# A nanobody against an Actinomadura aldehyde dehydrogenase family protein

The target is an aldehyde dehydrogenase family protein from Actinomadura, or possibly a single domain of it. The binder is a nanobody of 117 residues.

Target sequence: MDNETTARASRRWEALEFDADGKYWTARLSGRLSGREIAAGLESVVYGPDADACVREAARQDRMWAEFPLRADDRDGARRRLHYLAGGAV

Starting nanobody: QVQLAESGGGLVQPGGSLRLSCSASGGNFVIYEMGWYRQAPGKQRELVASISAFAGGDTNYADSVKGRFTISRDNVEKRVYLEMNNLKPEDTAVYYCNAETKSGDYWGQGTQVTVSS

Structure prediction before any mutation:
């Protein structure tokens, strides 16, 4: 429990965890990626040498995820993903 | 499990150049310190170059290759490179890619580099 944090990069990610052994931060996706998303290079785990870097990597993954439906011209799907990331809030 | 595959070796004349590539699959490439080692017949395997995890801001080189070889990494494509310039007969060896992880070291199968007239 000593490596637990309370911060999340976004709604898609579990709270950041610090790996004391390797001295890096980890964020794990709360949900699953589809096979097509994985093949496109989306990641379910991201890392950073500090917490801010780890959050930036998770944010990059969130942008790729939100844009992924556009590969099939699914603009409504992309809009729904952006709305989800905003948490239905401003 | 990390799997490493080297490519780019070959026969080259003294003064020539080669670029070695190492592709990584499996595991968590970005957190690994990566390196190139070489072993000539009858000699011990030696470090040629290493590059730190993440952005790769820290590099180390054997004295015999400083100024001639450059290590780099591409965290998007999960590749490590060794650019070898001004090659000498003494650089002839099998070159191995290495990933240093918490669970131990992983090695590629090696690629032969031969520098000869």
């Amino acid at each position: 429990m000593d490596n637990e944090t309370t911060a999340r990069a976004s709604r898609r990610w579990e709270a950041l965890e610090f790996d004391a052994d390797g001295k890096y931060w980890t964020a794990r996706l709360s949900g699953r990626l589809s096979g097509r998303e994985i093949a496109a290079g989306l990641e379910s785990v991201v890392y950073g040498p500090d917490a801010d870097a780890c959050v930036r990597e998770a944010a990059r993954q969130d942008r790729m995820w939100a844009e992924f439906p556009l590969r099939a011209d699914d603009r409504d799907g992309a809009r729904r993903r952006l709305h989800y990331l905003a948490g239905g809030a401003v | 499990q990390v799997q490493l595959a080297e490519s780019g070796g070959g026969l080259v004349q003294p003064g020539g150049s080669l670029r070695l590539s190492c592709s990584a699959s499996g595991g968590n490439f970005v957190i690994y310190e990566m390196g190139w080692y070489r072993q000539a017949p009858g000699k011990q395997r030696e470090l040629v170059a290493s590059i730190s995890a993440f952005a790769g801001g820290d590099t180390n080189y054997a004295d015999s290759v400083k100024g001639r070889f450059t290590i780099s990494r591409d965290n998007v494509e999960k590749r490590v490179y060794l650019e070898m310039n001004n090659l000498k007969p003494e650089d002839t060896a099998v070159y191995y890619c290495n990933a240093e992880t918490k669970s131990g070291d992983y090695w590629g199968q090696g690629t032969q580099v031969t520098v000869s007239s």

The site on the target comprises strand residues Tyr24 and Val45 through Gly48, loop residues Gly22, Glu43 and Pro49, and helical residues Glu57 and Arg60. Every structure and every shift in binding described here comes from computation, not from measurement.

Numbering runs sequentially along each chain and follows no antibody convention. All substitutions are in the nanobody, whose binding loops are CDR1, CDR2 and CDR3. Each variant is built on, and compared with, the best design so far, called the template.

## CDR1 and its neighbouring loops

Swapped into the starting template, Ile31 to Pro in CDR1 is predicted to impair binding. Proline restricts the backbone and removes its amide hydrogen, which could reshape the loop. Neither design is placed reliably on the target, however, so no contact explains the loss. The template keeps Ile31.

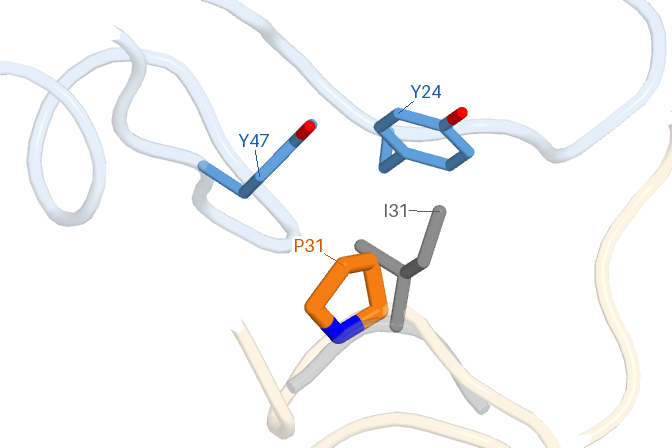
Binder Ile31 to Pro, with the old side chain in gray, the new one in orange, and target Tyr24 and Tyr47 in blue. Only one of the repeated predictions is pictured each time, with dashes for its possible hydrogen bonds; the discussion ignores those that don't recur across predictions.

With Asn28 to Lys, Val30 to Tyr and Ile31 to Thr in CDR1, plus Lys102 to Thr in CDR3, the modelled binder appears to underperform the template. CDR1 gains a charge and an aromatic ring while CDR3 loses a charge. The binding geometry stays uncertain, so the cause cannot be traced, and all four are dropped.

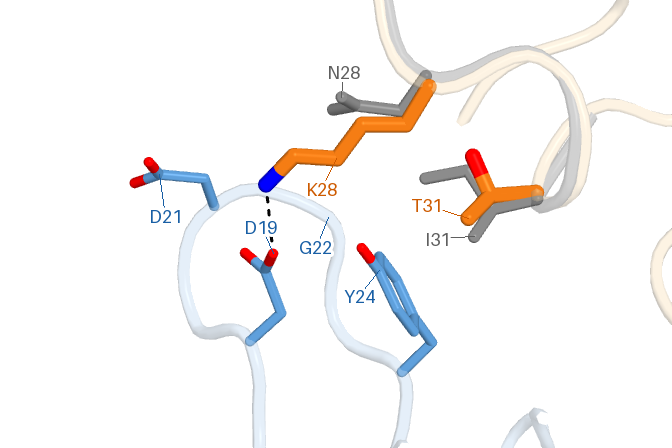
Binder Asn28 to Lys and Ile31 to Thr with target Asp19, Asp21, Gly22 and Tyr24, the old binder overlaid on the new pose.

Incorporating Asn28 to Gly in CDR1 and Ala55 to Ser in CDR2 is expected to boost affinity. The nanobody now settles into a credible position, where Gly28 grazes target Tyr47 and Ser55 makes no lasting contact. Glycine may give CDR1 room or flexibility beside the tyrosine, but neither substitution is tested alone. Both enter the template.

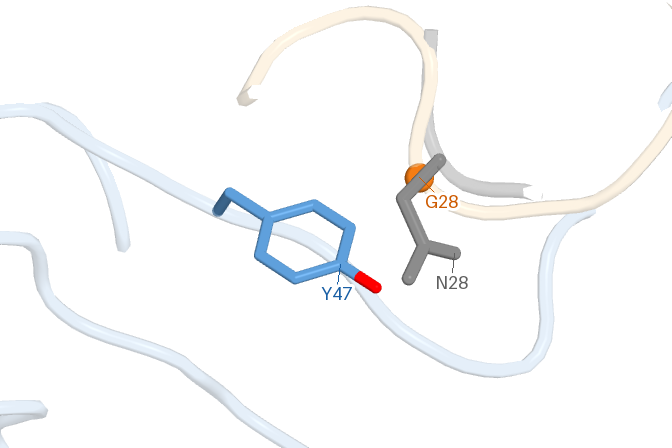
Binder Asn28 to Gly, shown with target Tyr47.

## Binder positions 102, 54 and 28

Judged against the new template, Lys102 to Ser in CDR3 confers essentially no change in predicted binding. The lysine forms a salt bridge with target Asp19, whereas the short, neutral serine rests against target Asp21. Either the bridge contributes little, as is common for exposed ion pairs, or the new contact compensates. The template keeps Lys102.

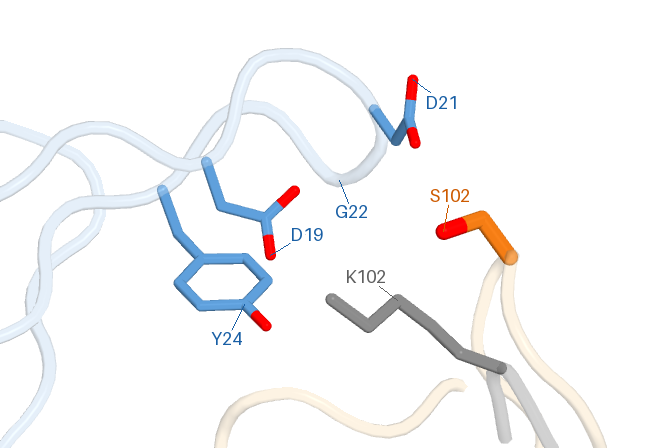
Binder Lys102 to Ser, shown with target Asp19, Asp21, Gly22 and Tyr24.

For the variant pairing Phe54 to Ile in CDR2 with Lys102 to Leu, the computed result is a large loss of binding relative to the template. Binder Phe54 lies against target Tyr24, Tyr47, Gly48 and Pro49, a patch of rings and backbone well suited to a flat aromatic side chain. The variant gives up both that ring and the bridge to target Asp19, and has no dependable placement. Since serine is tolerated at 102, suspicion falls on Ile54, though leucine could carry its own cost. Neither is kept.

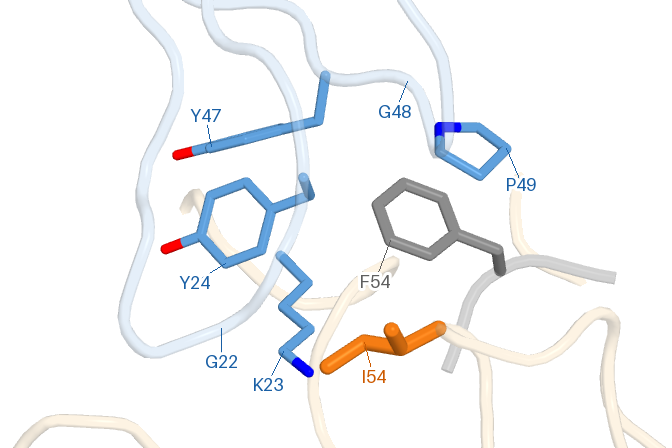
Binder Phe54 to Ile with target Tyr24, Tyr47, Gly48 and Pro49, the variant overlaid on the earlier pose.

The prediction for Gly28 to Gln in CDR1 is impaired binding. Where glycine only brushes target Tyr47, glutamine leans on it and forms a hydrogen bond, so the contacts do not explain the loss. One possibility is that the loop prefers a backbone shape that glycine adopts more easily. Gly28 stays.

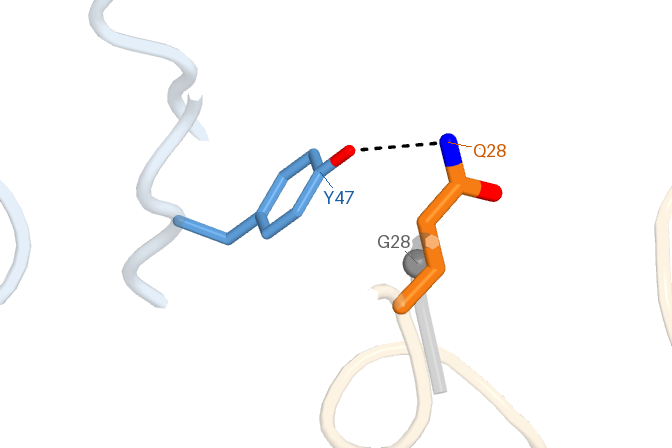
Binder Gly28 to Gln, shown with target Tyr47.

Introduced together, Gly28 to Leu, Ile31 to Leu, Lys102 to Arg and Gly104 to Asp are predicted to impair binding severely. In the template, Ile31 sits against target Tyr24 and Tyr47, while Gly104 in CDR3 has no stable partner. Leu31 preserves hydrophobicity and Arg102 preserves charge, yet the variant cannot be positioned with confidence. The blame cannot be divided among the four, and the template stands.

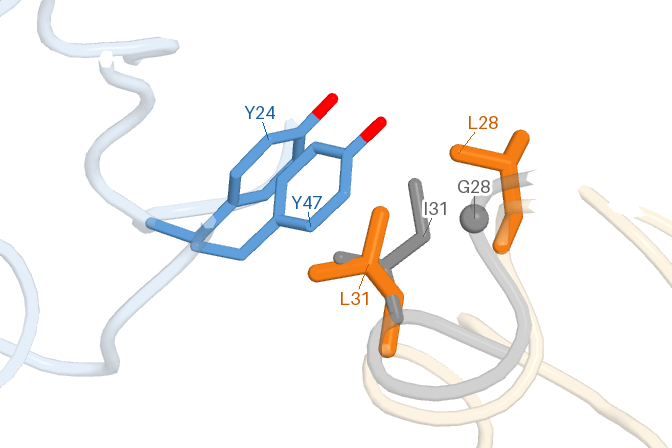
Binder Ile31 to Leu and Gly28 to Leu, shown with target Tyr24 and Tyr47.

With Gly28 to Leu and Phe54 to Ala in place, the binder falls far short of the template in modelled binding. No clear binding geometry remains. Alanine's methyl group is probably too small to cover the target patch from Tyr24 to Pro49, and leucine removes glycine's freedom beside target Tyr47. Either or both could be responsible, and neither is carried forward.

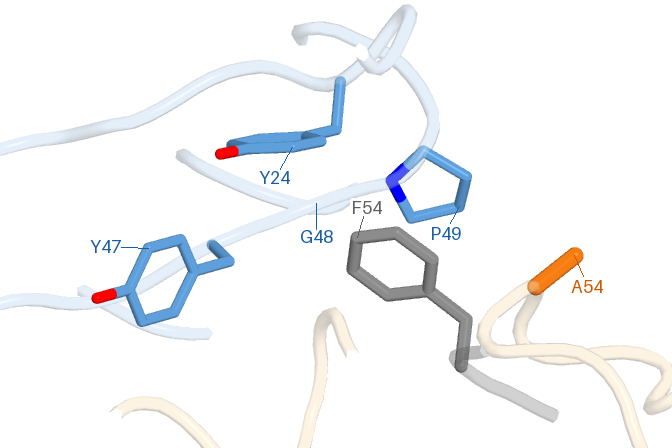
Binder Phe54 to Ala with target Tyr24, Tyr47, Gly48 and Pro49, the variant overlaid on the earlier pose.

## CDR3 and CDR1

Incorporating Glu100 to Lys in CDR3 is expected to raise affinity. Neither side chain holds a steady contact with the target, so direct interactions do not account for the gain. The target carries Asp19, Asp21, Glu43 and Glu57 in and around the site, and reversing a negative charge may improve longer-range attraction. An effect on loop shape is also possible. Lys100 joins Gly28 and Ser55 in the template.

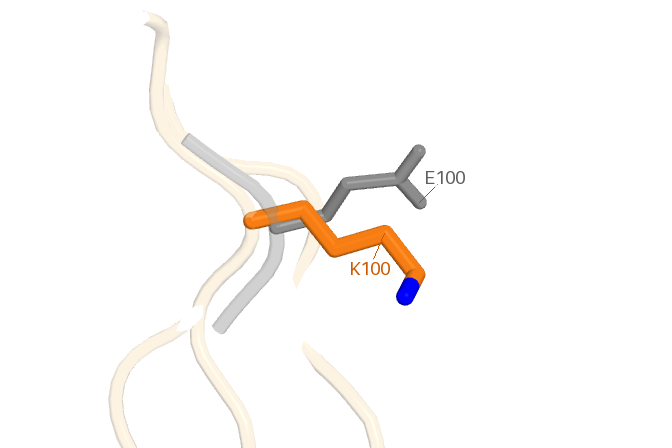
Binder Glu100 to Lys, with no target residue near enough to draw.

Against this template, Ile31 to Pro with Gly104 to Asp confers greatly diminished predicted binding. The isoleucine that touches target Tyr24 and Tyr47 is gone, CDR3 gains an acid where glycine makes no regular contact, and the placement becomes unreliable. Altered CDR1 packing and repulsion from the target's acids are both plausible causes. The variant is set aside.

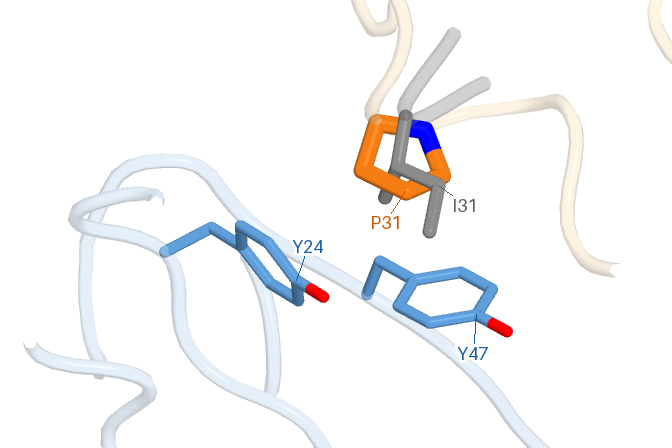
Binder Ile31 to Pro, shown with target Tyr24 and Tyr47.

When binding is computed for Val30 to Leu with Lys102 to Gln, the result is a large loss relative to the template. Binder Val30 normally rests on target Tyr47, and Lys102 pairs with target Asp19, but the variant finds no convincing position. The tolerance of Ser102 suggests that losing the salt bridge is not the whole story, so the longer leucine may fit less well. Val30 and Lys102 remain.

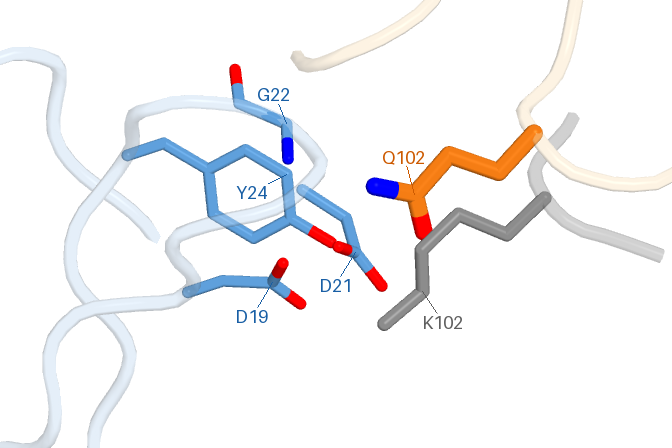
Binder Lys102 to Gln, shown with target Asp19, Asp21, Gly22 and Tyr24.

For Glu33 to Thr in CDR1, the model returns essentially unaltered binding. Neither residue engages the target consistently, which fits a position with some latitude. It also suggests that removing a negative charge does not help everywhere on the nanobody. The template keeps Glu33.

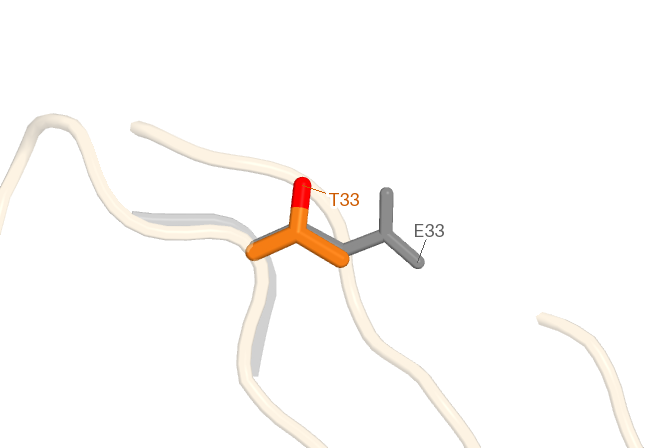
Binder Glu33 to Thr, with no target residue near enough to draw.

## The loops around target Tyr24 and Tyr47

Swapped into the template, Gly28 to Ala, Val30 to His, Ile31 to Phe and Phe54 to Arg are predicted to weaken binding sharply. Each replaced residue touches target Tyr47 to some degree, and the variant has no trustworthy placement. Larger rings in CDR1 may crowd the tyrosines, while arginine brings a charge to a largely nonpolar patch. None is retained.

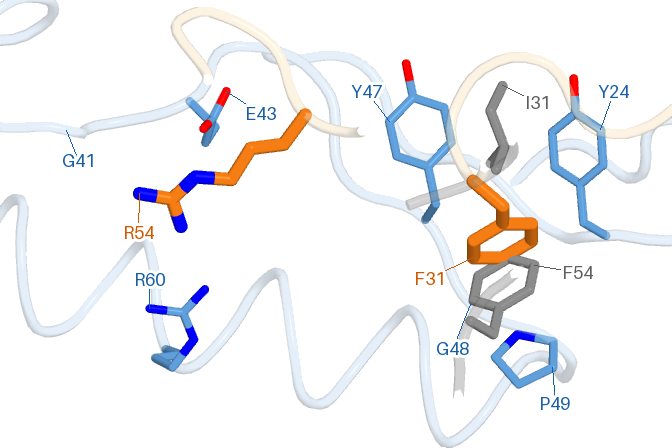
Binder Ile31 to Phe and Phe54 to Arg, with target residues including Tyr24, Glu43, Tyr47 and Arg60.

With Gly28 to Leu and Ile31 to Leu in place, the modelled binder appears to underperform the template by a wide margin. The CDR1 contacts with target Tyr24 and Tyr47 give way to an unresolved arrangement. This pair is therefore damaging even without the CDR3 substitutions that accompany it in the earlier variant. Every Leu28 variant fares much worse, though none isolates it. The template is unchanged.

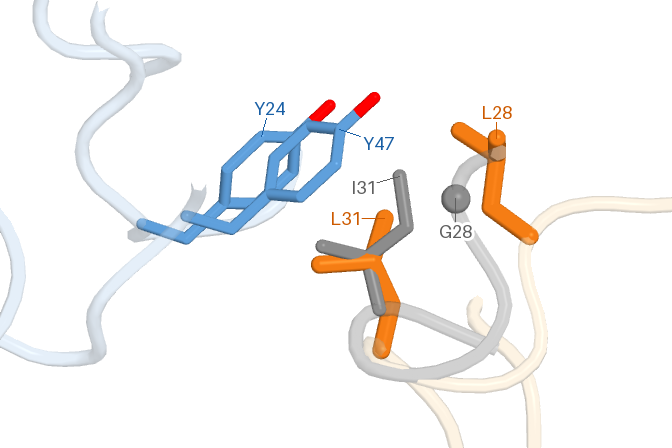
Binder Ile31 to Leu and Gly28 to Leu, shown with target Tyr24 and Tyr47.

Incorporating Gly28 to Asp, Val30 to Leu, Ile31 to Leu and Phe54 to Leu is expected to reduce affinity. The nanobody shifts on the site. Its Asp28 loses touch with target Tyr47, Leu30 reaches both target tyrosines, Leu31 keeps only target Tyr24, and Leu54 covers the same patch as phenylalanine.

Elsewhere, binder Ser55 gains a hydrogen bond to the backbone of target Tyr47 and a contact with target Glu57. The salt bridges from binder Lys78 to target Glu43 and from binder Lys102 to target Asp19 disappear. Leucines can apparently maintain a nonpolar interface here, but the combination is not kept.

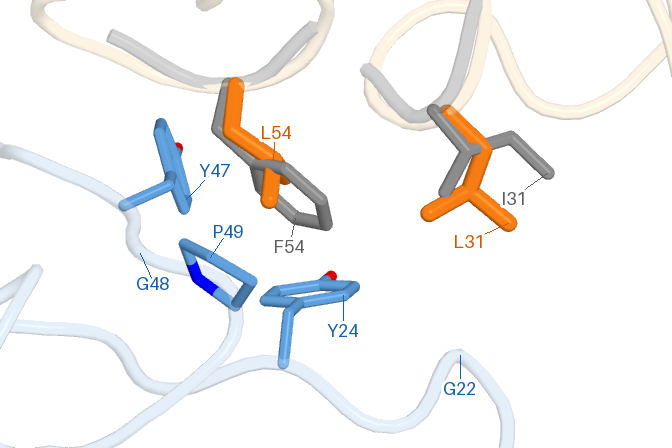
Binder Phe54 to Leu and Ile31 to Leu with target Tyr24, Tyr47, Gly48 and Pro49, the old binder overlaid on the new pose.

Judged against the template, Val30 to Glu, Ile31 to Phe, Phe54 to His and Lys102 to Glu confer much weaker predicted binding. No reliable complex emerges. Positions 30 and 54 become more polar where they face the target's tyrosines, and an acid replaces the partner of target Asp19. Poorer packing and charge repulsion may both contribute, and the template stands.

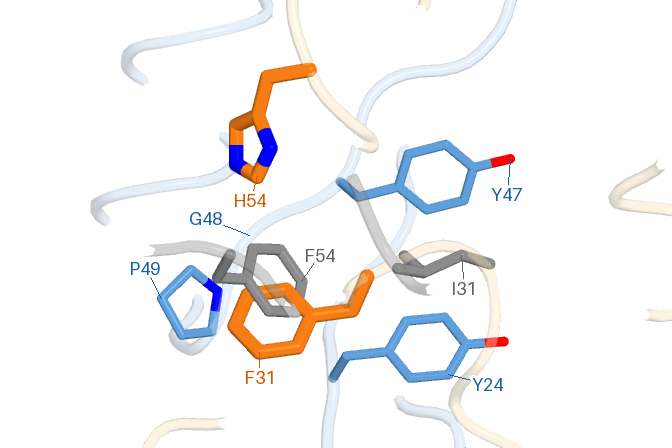
Binder Ile31 to Phe and Phe54 to His, shown with target Tyr24, Tyr47, Gly48 and Pro49.

For Phe54 to Tyr with Lys102 to Arg, the computed result is a large loss of binding relative to the template. Both substitutions are conservative, yet the nanobody's position becomes uncertain. The patch around target Gly48 and Pro49 may not accommodate an added hydroxyl, or arginine may sit poorly near target Asp19. The variant cannot separate these explanations, and both substitutions are dropped.

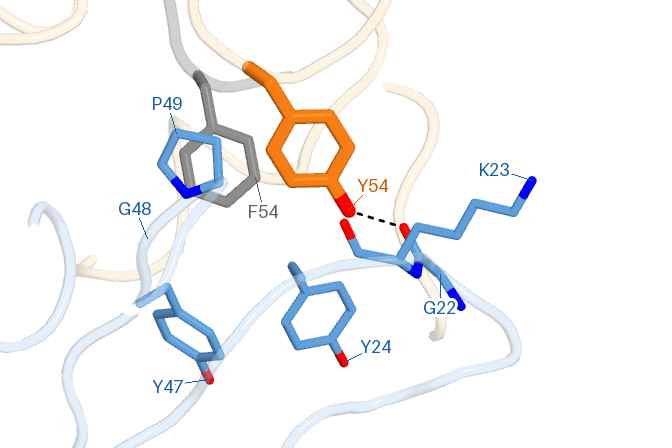
Binder Phe54 to Tyr, shown with target Gly22, Lys23, Tyr24, Tyr47, Gly48 and Pro49.

The prediction for Gly28 to Gln, Val30 to Leu, Ile31 to Val and Lys102 to Glu is impaired binding. The nanobody adopts a different orientation, in which its Gln28 hydrogen-bonds to the backbone of target Val45 and Tyr47 and lies against target Val46. Binder Leu30 meets target Tyr47 and Gly48, Val31 retains target Tyr47 but loses Tyr24, and Glu102 has no lasting partner. The new hydrogen bonds seemingly do not repay what is lost, so the template is retained.

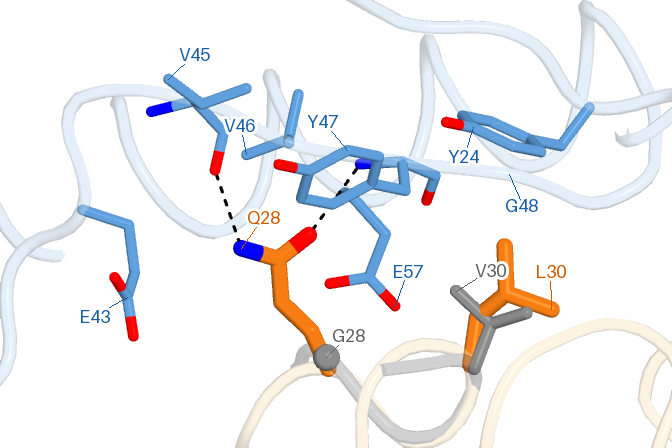
Binder Gly28 to Gln and Val30 to Leu with target Tyr24 and Val45 through Gly48, the old binder overlaid on the new pose.

Swapped into the template together, Ile31 to Pro, Glu33 to Thr, Asp58 to Lys in CDR2 and Gly104 to Asp are predicted to boost binding. The nanobody shifts so that its Pro31 touches only target Tyr24, while its Val30 now reaches that ring as well as target Tyr47. Binder Ser55 gains a contact with target Val46 and a backbone-to-backbone hydrogen bond with target Tyr47. The salt bridges from binder Lys78 and Lys102 are lost, and Thr33, Lys58 and Asp104, like the residues they replace, make no persistent contact.

Pro31 with Asp104 fares much worse on this same template, so adding Thr33 and Lys58 makes the difference. Since Thr33 alone is neutral, the charge reversal at 58 is a plausible contributor, but it is never isolated. All four substitutions are carried forward.

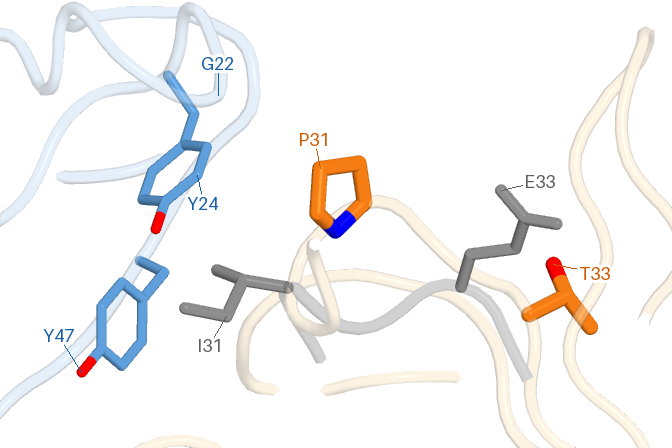
Binder Ile31 to Pro and Glu33 to Thr, shown with target Gly22, Tyr24 and Tyr47.

## The interface as a whole

The best design overall carries Asn28 to Gly, Ile31 to Pro, Glu33 to Thr, Ala55 to Ser, Asp58 to Lys, Glu100 to Lys and Gly104 to Asp. Its predicted binding is far better than that of the starting nanobody, and its interface is modelled with moderate confidence.

Final nanobody: QVQLAESGGGLVQPGGSLRLSCSASGGGFVPYTMGWYRQAPGKQRELVASISAFSGGKTNYADSVKGRFTISRDNVEKRVYLEMNNLKPEDTAVYYCNAKTKSDDYWGQGTQVTVSS

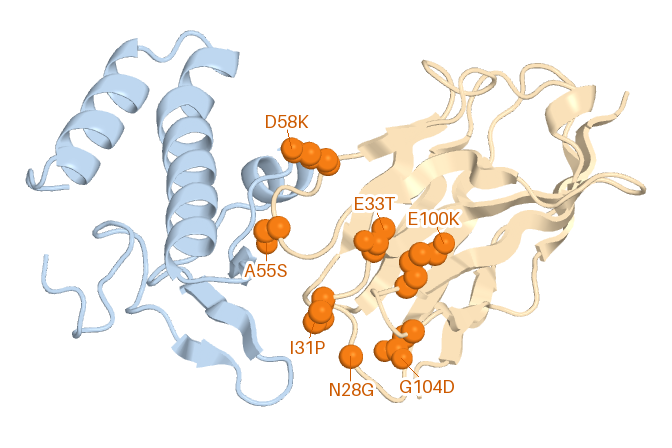
The whole final complex, with the target in pale blue, the binder in pale orange and side chains that differ from the start as orange spheres.

The predictions favor compact nonpolar coverage of target Tyr24 and Tyr47. Binder Val30 touches both rings, Pro31 meets target Tyr24, and Phe54 spans the tyrosines along with target Gly48 and Pro49. Valine at 30 and phenylalanine at 54 are the safest choices: every variant replacing either fares worse, although always with other substitutions present. Position 31 depends on context, with proline favored only in the company of Thr33, Lys58 and Asp104.

Along the target strand, a small polar residue appears to suit binder position 55, where serine hydrogen-bonds to the backbone of target Tyr47 and lies against target Val46 and Glu57. The nanobody framework extends this surface, with its Asn75 on target Tyr47 and its Val76 on target Val45. Outside the direct contacts, the predictions favor glycine at binder position 28 and lysine at 100, and perhaps at 58. The salt bridges to target Asp19 and Glu43 appear dispensable.

The predictions argue against larger residues at binder position 28, and against combinations that put bulky or charged groups at 30, an aromatic ring at 31, or a small, polar or charged side chain at 54. They favor preserving a close fit to the target's tyrosines over adding hydrogen bonds for their own sake.